The target is a cyanobacterial protein containing an HMA (heavy-metal-associated) domain. The site lies mainly on its beta strands, with neighbouring loops and part of a helix.

Target sequence: MTLQLTRDFTIEVIDLNRVEIMTLQFKVPNMACSACGDTITKAIKAIDPVATVQTNSKTKLVEVDTQASEAEILQAITEAGYTVA

The binder is a 126-residue nanobody, starting from: QVQLQESGGGLVAAGGSLRLSCAASGNVDSISISGWYRQAPGKERELVASISFFGRPNYADSVKGRFTISRDNAKNTVYLAMASLKPEDTAVYYCAAGTLTGISGLPLREKDVDYWGQGTQVTVSS

This is the structural model for those sequences.
């Protein structure tokens, strides 16, 4: 039984598809404090561990750089118990 | 509910510099993104630059490397530093602000602008 894993891994690494990172902005009205922002950040990074997330509980703003889709980000926030306006 | 007041426009020789200011008042916490549009005679209004609340800038290709957008959140003011000005930059410059509804993944689009300034004339002479 012969296994050719090295060549297959090399070929998969040369995938020419460009990864698109998008900046998403939205409001979360029930983000009351910085701890809420930390929870939202954790939920997003569970979907995309390399995402960058900024939150401000006074303005209710969240800004995300992510490879994940808008729908995935919305679902993660909603499942964490937060509303996107 | 938000008022935008521009200043800093004027007449300048080619190669010169100007800094535009846009002071926001009223319900300023509602502003999520700000920017500058411009309209030359006979042309459609076009985005020059935008900046998010968290300071992420975006520029039109025609101004990259010459213009810098910035914001001062303590003063609720957005600035456009314009250097190496060309006659083609001659236009009325409008401050613009958006408040977001839903998720936005793009630079400040004209349809998403909720508040406009009155405009300030920039004239670049050769």
């Amino acid at each position: 039984m012969t296994l050719q894993l090295t060549r297959d891994f090399t070929i998969e690494v040369i995938d020419l598809n460009r990864v698109e990172i998008m900046t998403l902005q939205f409001k979360v009205p029930n983000m009351a404090c910085s701890a809420c922002g930390d929870t939202i950040t954790k939920a997003i990074k569970a979907i995309d561990p390399v995402a960058t997330v900024q939150t401000n509980s006074k303005t209710k703003l969240v800004e995300v750089d992510t490879q994940a889709s808008e729908a995935e980000i919305l679902q993660a926030i909603t499942e964490a118990g937060y509303t996107v306006a | 509910q938000v008022q935008l007041q521009e200043s800093g426009g004027g007449l300048v020789a080619a190669g010169g510099s100007l800094r535009l200011s846009c002071a926001a008042s009223g319900n300023v916490d509602s502003i999520s993104i700000s920017g500058w549009y411009r309209q030359a005679p006979g042309k459609e209004r076009e985005l020059v630059a935008s900046i998010s609340f968290f300071g992420r800038p975006n520029y039109a290709d025609s101004v990259k490397g010459r213009f810098t957008i910035s914001r001062d959140n303590a003063k609720n003011t957005v600035y456009l530093a314009m250097a190496s000005l060309k006659p083609e930059d001659t236009a009325v410059y409008y401050c613009a602000a958006g408040t977001l509804t839903g998720i936005s993944g793009l630079p400040l689009r004209e349809k998403d602008v909720d508040y406009w300034g009155q405009g300030t004339q920039v004239t670049v002479s050769s």

All structures and changes in binding here are computed, not measured. Numbering runs sequentially along each chain rather than following an antibody scheme. Substitutions are always in the binder, and each step modifies the current lead, the best design so far.

## Step 1: positions 103, 105, 107

We begin with p.Ile103Val, p.Gly105Asn and p.Pro107Arg in CDR3, the third binding loop. Ile103 rests against target Leu24, Phe26 and Glu70, Gly105 grazes Thr23, and Pro107 has no lasting contact.

Predicted affinity comes out ahead of the start, making this the current lead. Val103 keeps those partners and adds target Leu74, while the other positions gain nothing. Valine may fit better, but its contribution is not isolated.

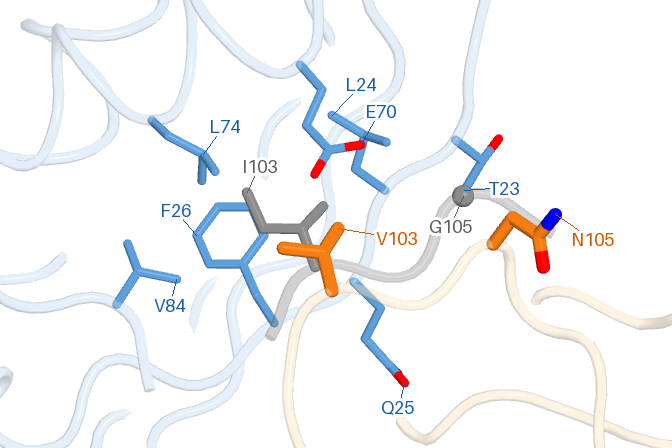
Binder p.Ile103Val and p.Gly105Asn, old side chains gray and new orange, with target Thr23, Phe26 and Leu74 in blue. Only one of the repeated predictions is pictured each time, with dashes for its possible hydrogen bonds; the text follows the consensus of the predictions, so the two can differ.

## Step 2: position 106

The substitution p.Leu106Gly removes a side chain lying against target Thr23 and Gln25.

It is expected to raise affinity and is kept. Gly106 only brushes Gln25, and binder Ser32 loses its backbone hydrogen bond there. The contacts do not explain the gain.

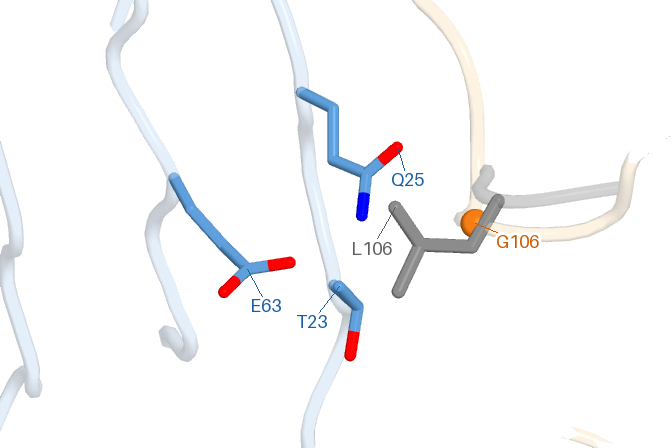
Binder p.Leu106Gly beside target Thr23 and Gln25.

## Step 3: positions 102, 104, 109

Next come p.Gly102Ile, p.Ser104Arg and p.Arg109Pro. Gly102 skims target Gln25, Phe26 and Ala85, Ser104 pairs backbones with Gln25, and Arg109 has no stable partner.

This binder is predicted to stick better and becomes the current lead. Arg104 forms a salt bridge with target Glu70, and binder Ser32, Phe53 and Phe54 gain backbone bonds to Gln25. These may outweigh the salt bridges lost by binder Asp29 and Arg56.

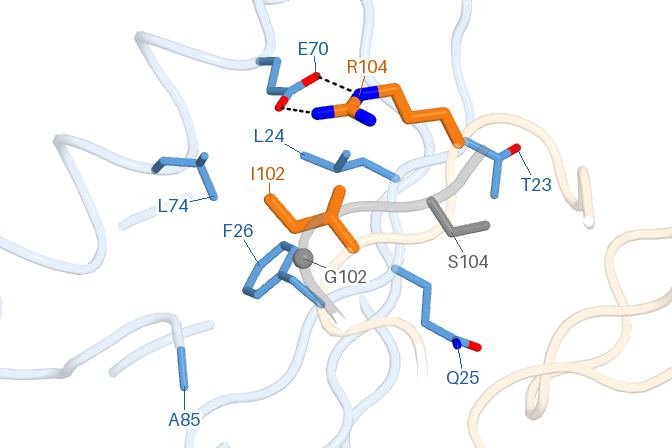
Binder p.Gly102Ile and p.Ser104Arg near target Gln25 and Glu70.

## Step 4: positions 32, 52, 102

This step combines p.Ser32Met, p.Ser52Gln and p.Ile102His. Ser32 in CDR1 bonds to target Gln25, Ser52 in CDR2 bonds to Glu63, and Ile102 lightly touches the patch around Phe26.

The modelled grip is far looser than the current lead's. All three larger side chains add contacts, but binder Ser30 and Phe54 lose backbone bonds, suggesting that bulk displaces the loops.

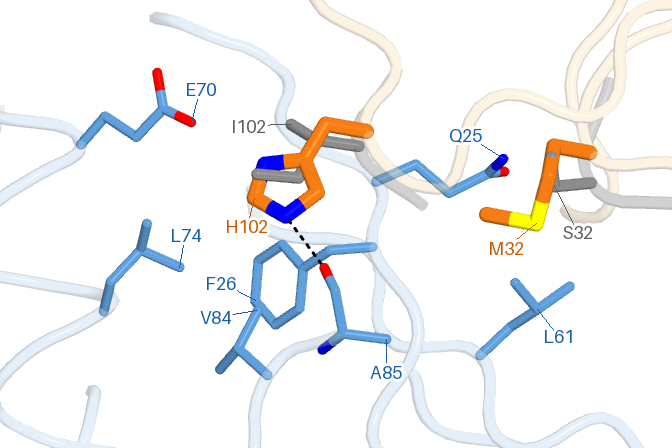
Binder p.Ile102His and p.Ser32Met with target Phe26, Leu61 and Glu70.

## Step 5: positions 101, 103, 105

Here the substitutions are p.Thr101Tyr, p.Val103Ile and p.Asn105Gly. The old residues pair backbones with target Lys27, Gln25 and Thr23, respectively.

Versus the current lead, predicted binding is much worse. The pairing survives, but the side-chain hydrogen bonds from Thr101 to target Ala85 and from Asn105 to Thr23 disappear. They may help secure the paired segment's ends.

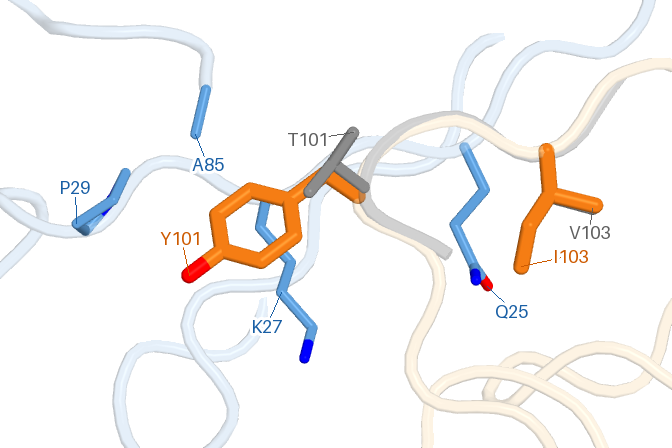
Binder p.Thr101Tyr and p.Val103Ile with target Gln25, Lys27 and Ala85.

## Step 6: positions 29, 54, 105

Now consider p.Asp29Glu, p.Phe54Leu and p.Asn105Arg. Asp29 touches target Lys58 and Thr59, and Asn105 bonds to Thr23. Phe54 covers target Gln25, Gln54 to Asn56, and Leu61 to Glu63.

This sequence is computed to bind far more loosely. Leu54 misses target Gln54 to Asn56, Glu29 disengages, and Arg105 trades a hydrogen bond for a salt bridge to target Glu20. Added charge pairing apparently cannot replace the lost fit.

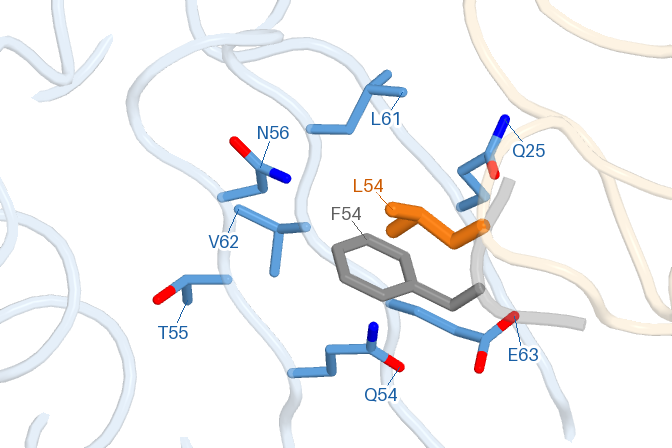
Binder p.Phe54Leu with target Gln54, Asn56 and Leu61.

## Step 7: positions 52, 99, 100

This variant carries p.Ser52Lys, p.Thr99Ala and p.Leu100Phe. Ser52 bonds to target Glu63, while Thr99 makes a backbone bond to Lys27, which Leu100 grazes.

Predicted affinity comes out far behind the current lead. No reliable bound arrangement emerges, so contacts cannot explain the loss.

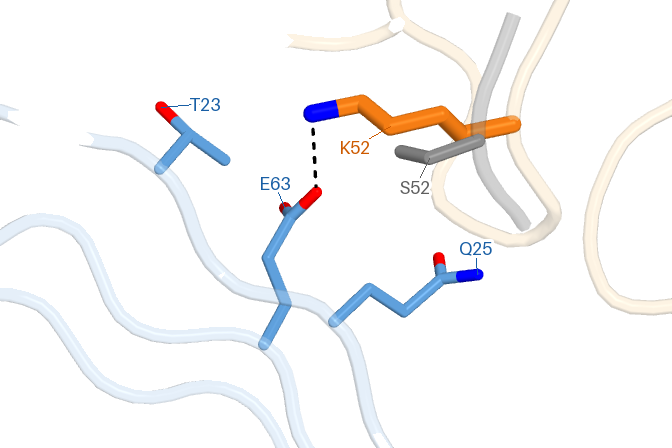
Binder p.Ser52Lys with target Gln25 and Glu63.

## Step 8: positions 31, 53, 54

Next are p.Ile31Leu, p.Phe53Ile and p.Phe54Asp. Ile31 brushes target Leu61, Phe53 lies against Asn56, Thr59 and Leu61, and Phe54 covers the adjoining strands.

The set is expected to lower affinity sharply. Leu31 loses contact, Ile53 retains only Leu61, and Asp54 sits near target Glu63. Lost aromatic packing and repulsion between negative charges probably both contribute.

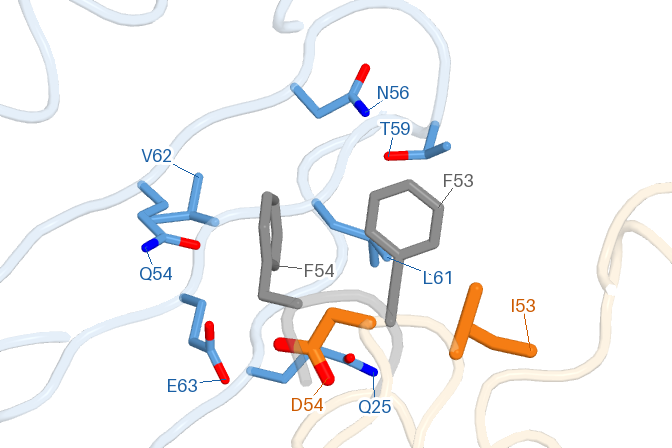
Binder p.Phe54Asp and p.Phe53Ile with target Asn56, Leu61 and Glu63.

## Step 9: position 54

Alone, p.Phe54Asn replaces the ring spanning target Gln54 to Asn56 and Leu61 to Glu63.

The binder is predicted to stick far worse than the current lead. Asn54 touches only target Gln25, and CDR1 contacts rearrange. This isolates position 54, where a small polar group seems unable to cover the surface.

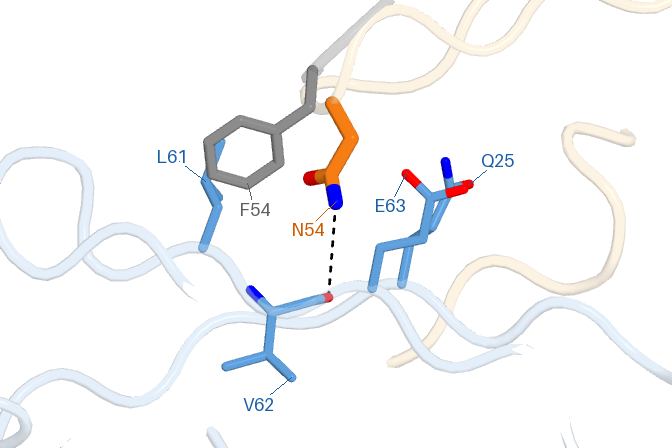
Binder p.Phe54Asn near target Gln25 and Leu61, with the old binder overlaid on the new pose.

## Step 10: positions 30, 32, 53

This step introduces p.Ser30Leu, p.Ser32Ile and p.Phe53Leu. The serines make backbone bonds to target Lys27 and Gln25, and Phe53 contacts Asn56, Thr59 and Leu61.

The binder is expected to grip much more loosely. Ile32 finds target Phe26 and Leu61, but both serine bonds vanish and Leu53 keeps only Leu61. Hydrophobic bulk in CDR1 may spoil the backbone's close approach.

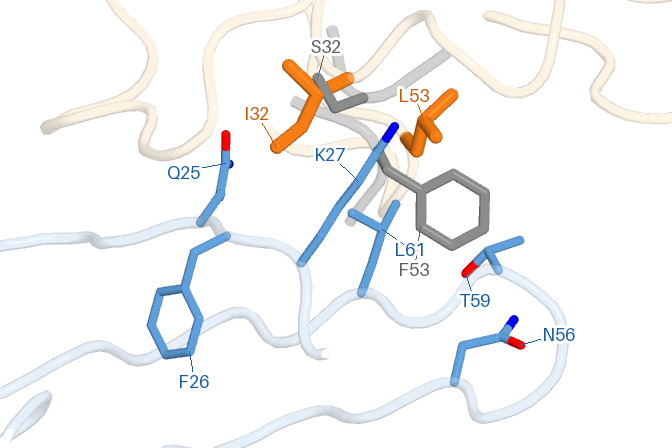
Binder p.Ser32Ile and p.Phe53Leu with target Phe26, Asn56 and Leu61.

## Step 11: positions 52, 102, 103

Side chains shrink with p.Ser52Gly, p.Ile102Gly and p.Val103Ala. Ser52 bonds to target Glu63, Ile102 skims the Phe26 patch, and Val103 pairs backbones with Gln25.

Against the current lead, computed binding is far worse. Gly52 loses Glu63, Gly102 takes over the Gln25 pairing, and Ala103 makes only glancing contacts. The CDR3 segment may have slipped.

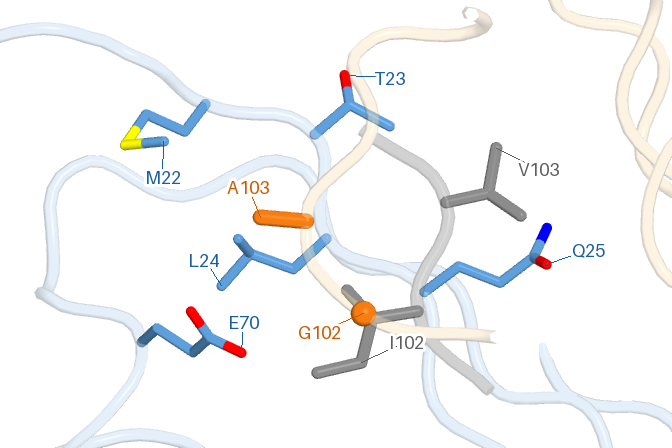
Binder p.Val103Ala and p.Ile102Gly near target Leu24 and Gln25, with the old binder overlaid on the new pose.

## Step 12: positions 30, 54, 99

Here we have p.Ser30Asp, p.Phe54Tyr and p.Thr99Ala. Ser30 and Thr99 make backbone bonds to target Lys27, and Phe54 lies across the strands around Leu61.

This sequence is predicted to bind more loosely. Asp30 keeps its bond, Ala99 loses contact, and Tyr54 bonds to the backbone of target Asn56 and Leu61. Binder Phe53 no longer rests on Asn56, perhaps displaced by the new hydroxyl.

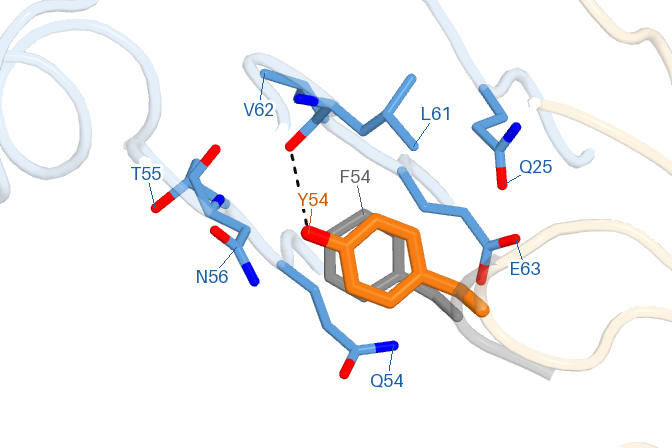
Binder p.Phe54Tyr with target Asn56 and Leu61.

## Step 13: position 52

The substitution p.Ser52Thr adds a methyl group to the residue bonding with target Glu63.

Predicted affinity comes out about even, and the current lead stays. Thr52 keeps the bond and touches target Gln25, which binder Phe54 releases. Retaining the hydroxyl probably explains the tolerance.

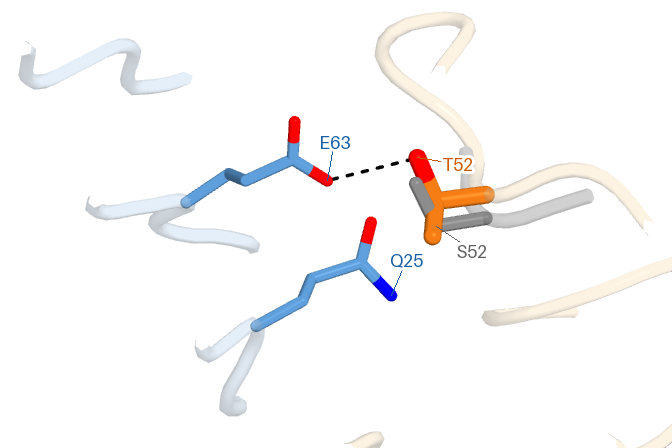
Binder p.Ser52Thr with target Gln25 and Glu63.

## Step 14: positions 30, 32, 54

Now come p.Ser30Ala, p.Ser32Gly and p.Phe54Leu. The serines bond to target Lys27 and Gln25, and Phe54 spreads over the Leu61 surface.

Together they are expected to lower affinity greatly. Both serine bonds go, and Leu54 touches only target Glu63. As in step 6, leucine seems a poor replacement for the ring, though neither step isolates it.

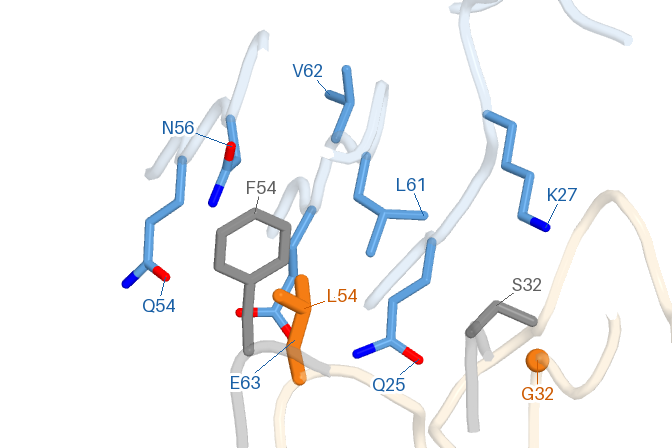
Binder p.Phe54Leu and p.Ser32Gly with target Gln25, Leu61 and Glu63.

## Step 15: positions 53, 56, 102

This variant combines p.Phe53Tyr, p.Arg56Lys and p.Ile102Gly. Phe53 contacts target Asn56, Thr59 and Leu61, Arg56 leans on Thr23, and Ile102 brushes the Phe26 patch.

It is predicted to stick better and becomes the current lead. Tyr53 keeps the packing and hydrogen-bonds to target Asn56, while Lys56 still meets Thr23. Gly102 pairs backbones with target Gln25, now alongside Val103, unlike in step 11. Either new bond could contribute.

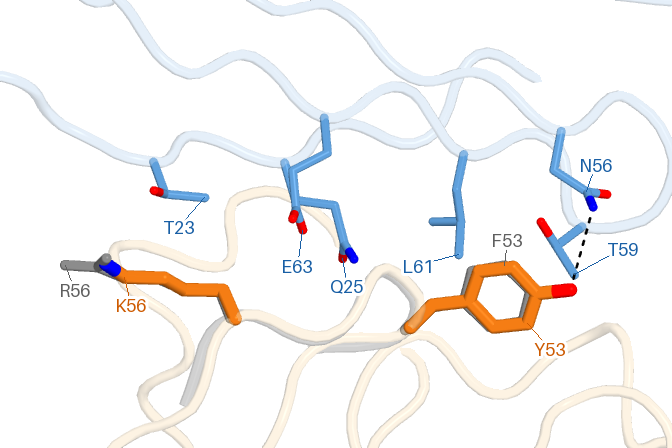
Binder p.Phe53Tyr and p.Arg56Lys with target Thr23, Asn56 and Leu61.

## Step 16: position 54

Here p.Phe54Tyr is made alone. Phe54 rests on target Gln54, Thr55, Asn56, Leu61 and Glu63.

The modelled grip is far looser than the current lead's. Tyr54 gains bonds to the target backbone, but neither it nor binder Tyr53 now packs against target Asn56. As in step 12, accommodating the hydroxyl may cost more than its bonds return.

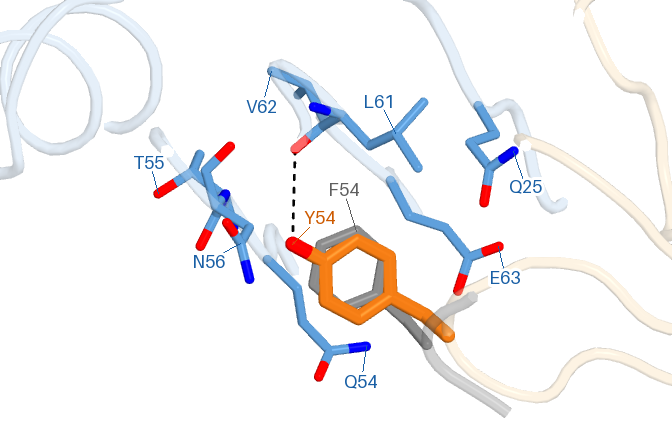
Binder p.Phe54Tyr with target Thr55, Asn56 and Leu61.

## What the predictions favor

The best design comes from step 15 and builds on steps 1, 2 and 3, with position 102 back at glycine. It is predicted to bind far better than the start, with a confidently modelled interface.

Final sequence: QVQLQESGGGLVAAGGSLRLSCAASGNVDSISISGWYRQAPGKERELVASISYFGKPNYADSVKGRFTISRDNAKNTVYLAMASLKPEDTAVYYCAAGTLTGVRNGRLPEKDVDYWGQGTQVTVSS

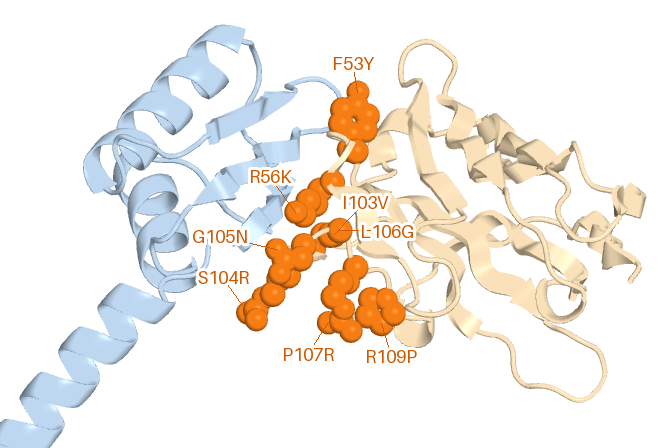
The final complex, with the target pale blue, the binder pale orange and side chains that differ from the start as orange spheres.

The predictions favor a CDR3 that pairs backbones with the target strand from Thr23 to Lys27. Binder Gly102 and Val103 hold its middle, the polar side chains of Thr101 and Asn105 secure its ends, and Arg104 supplies a positive charge for target Glu70. Within this loop, only the benefit of Gly106 is shown in isolation.

In CDR2, they favor neighbouring aromatic rings over target Asn56 and Leu61: tyrosine or phenylalanine at 53 and, most clearly, phenylalanine at 54. A small hydroxyl side chain at 52 suits target Glu63. In CDR1, serines at 30 and 32 allow backbone bonds to target Lys27 and Gln25.

The predictions argue against smaller, acidic or hydroxyl-bearing replacements for binder Phe54 and, less certainly, against bulk at 30, 32, 52 and 101. They also discourage adding hydrogen bonds or salt bridges at the expense of ring packing or backbone fit.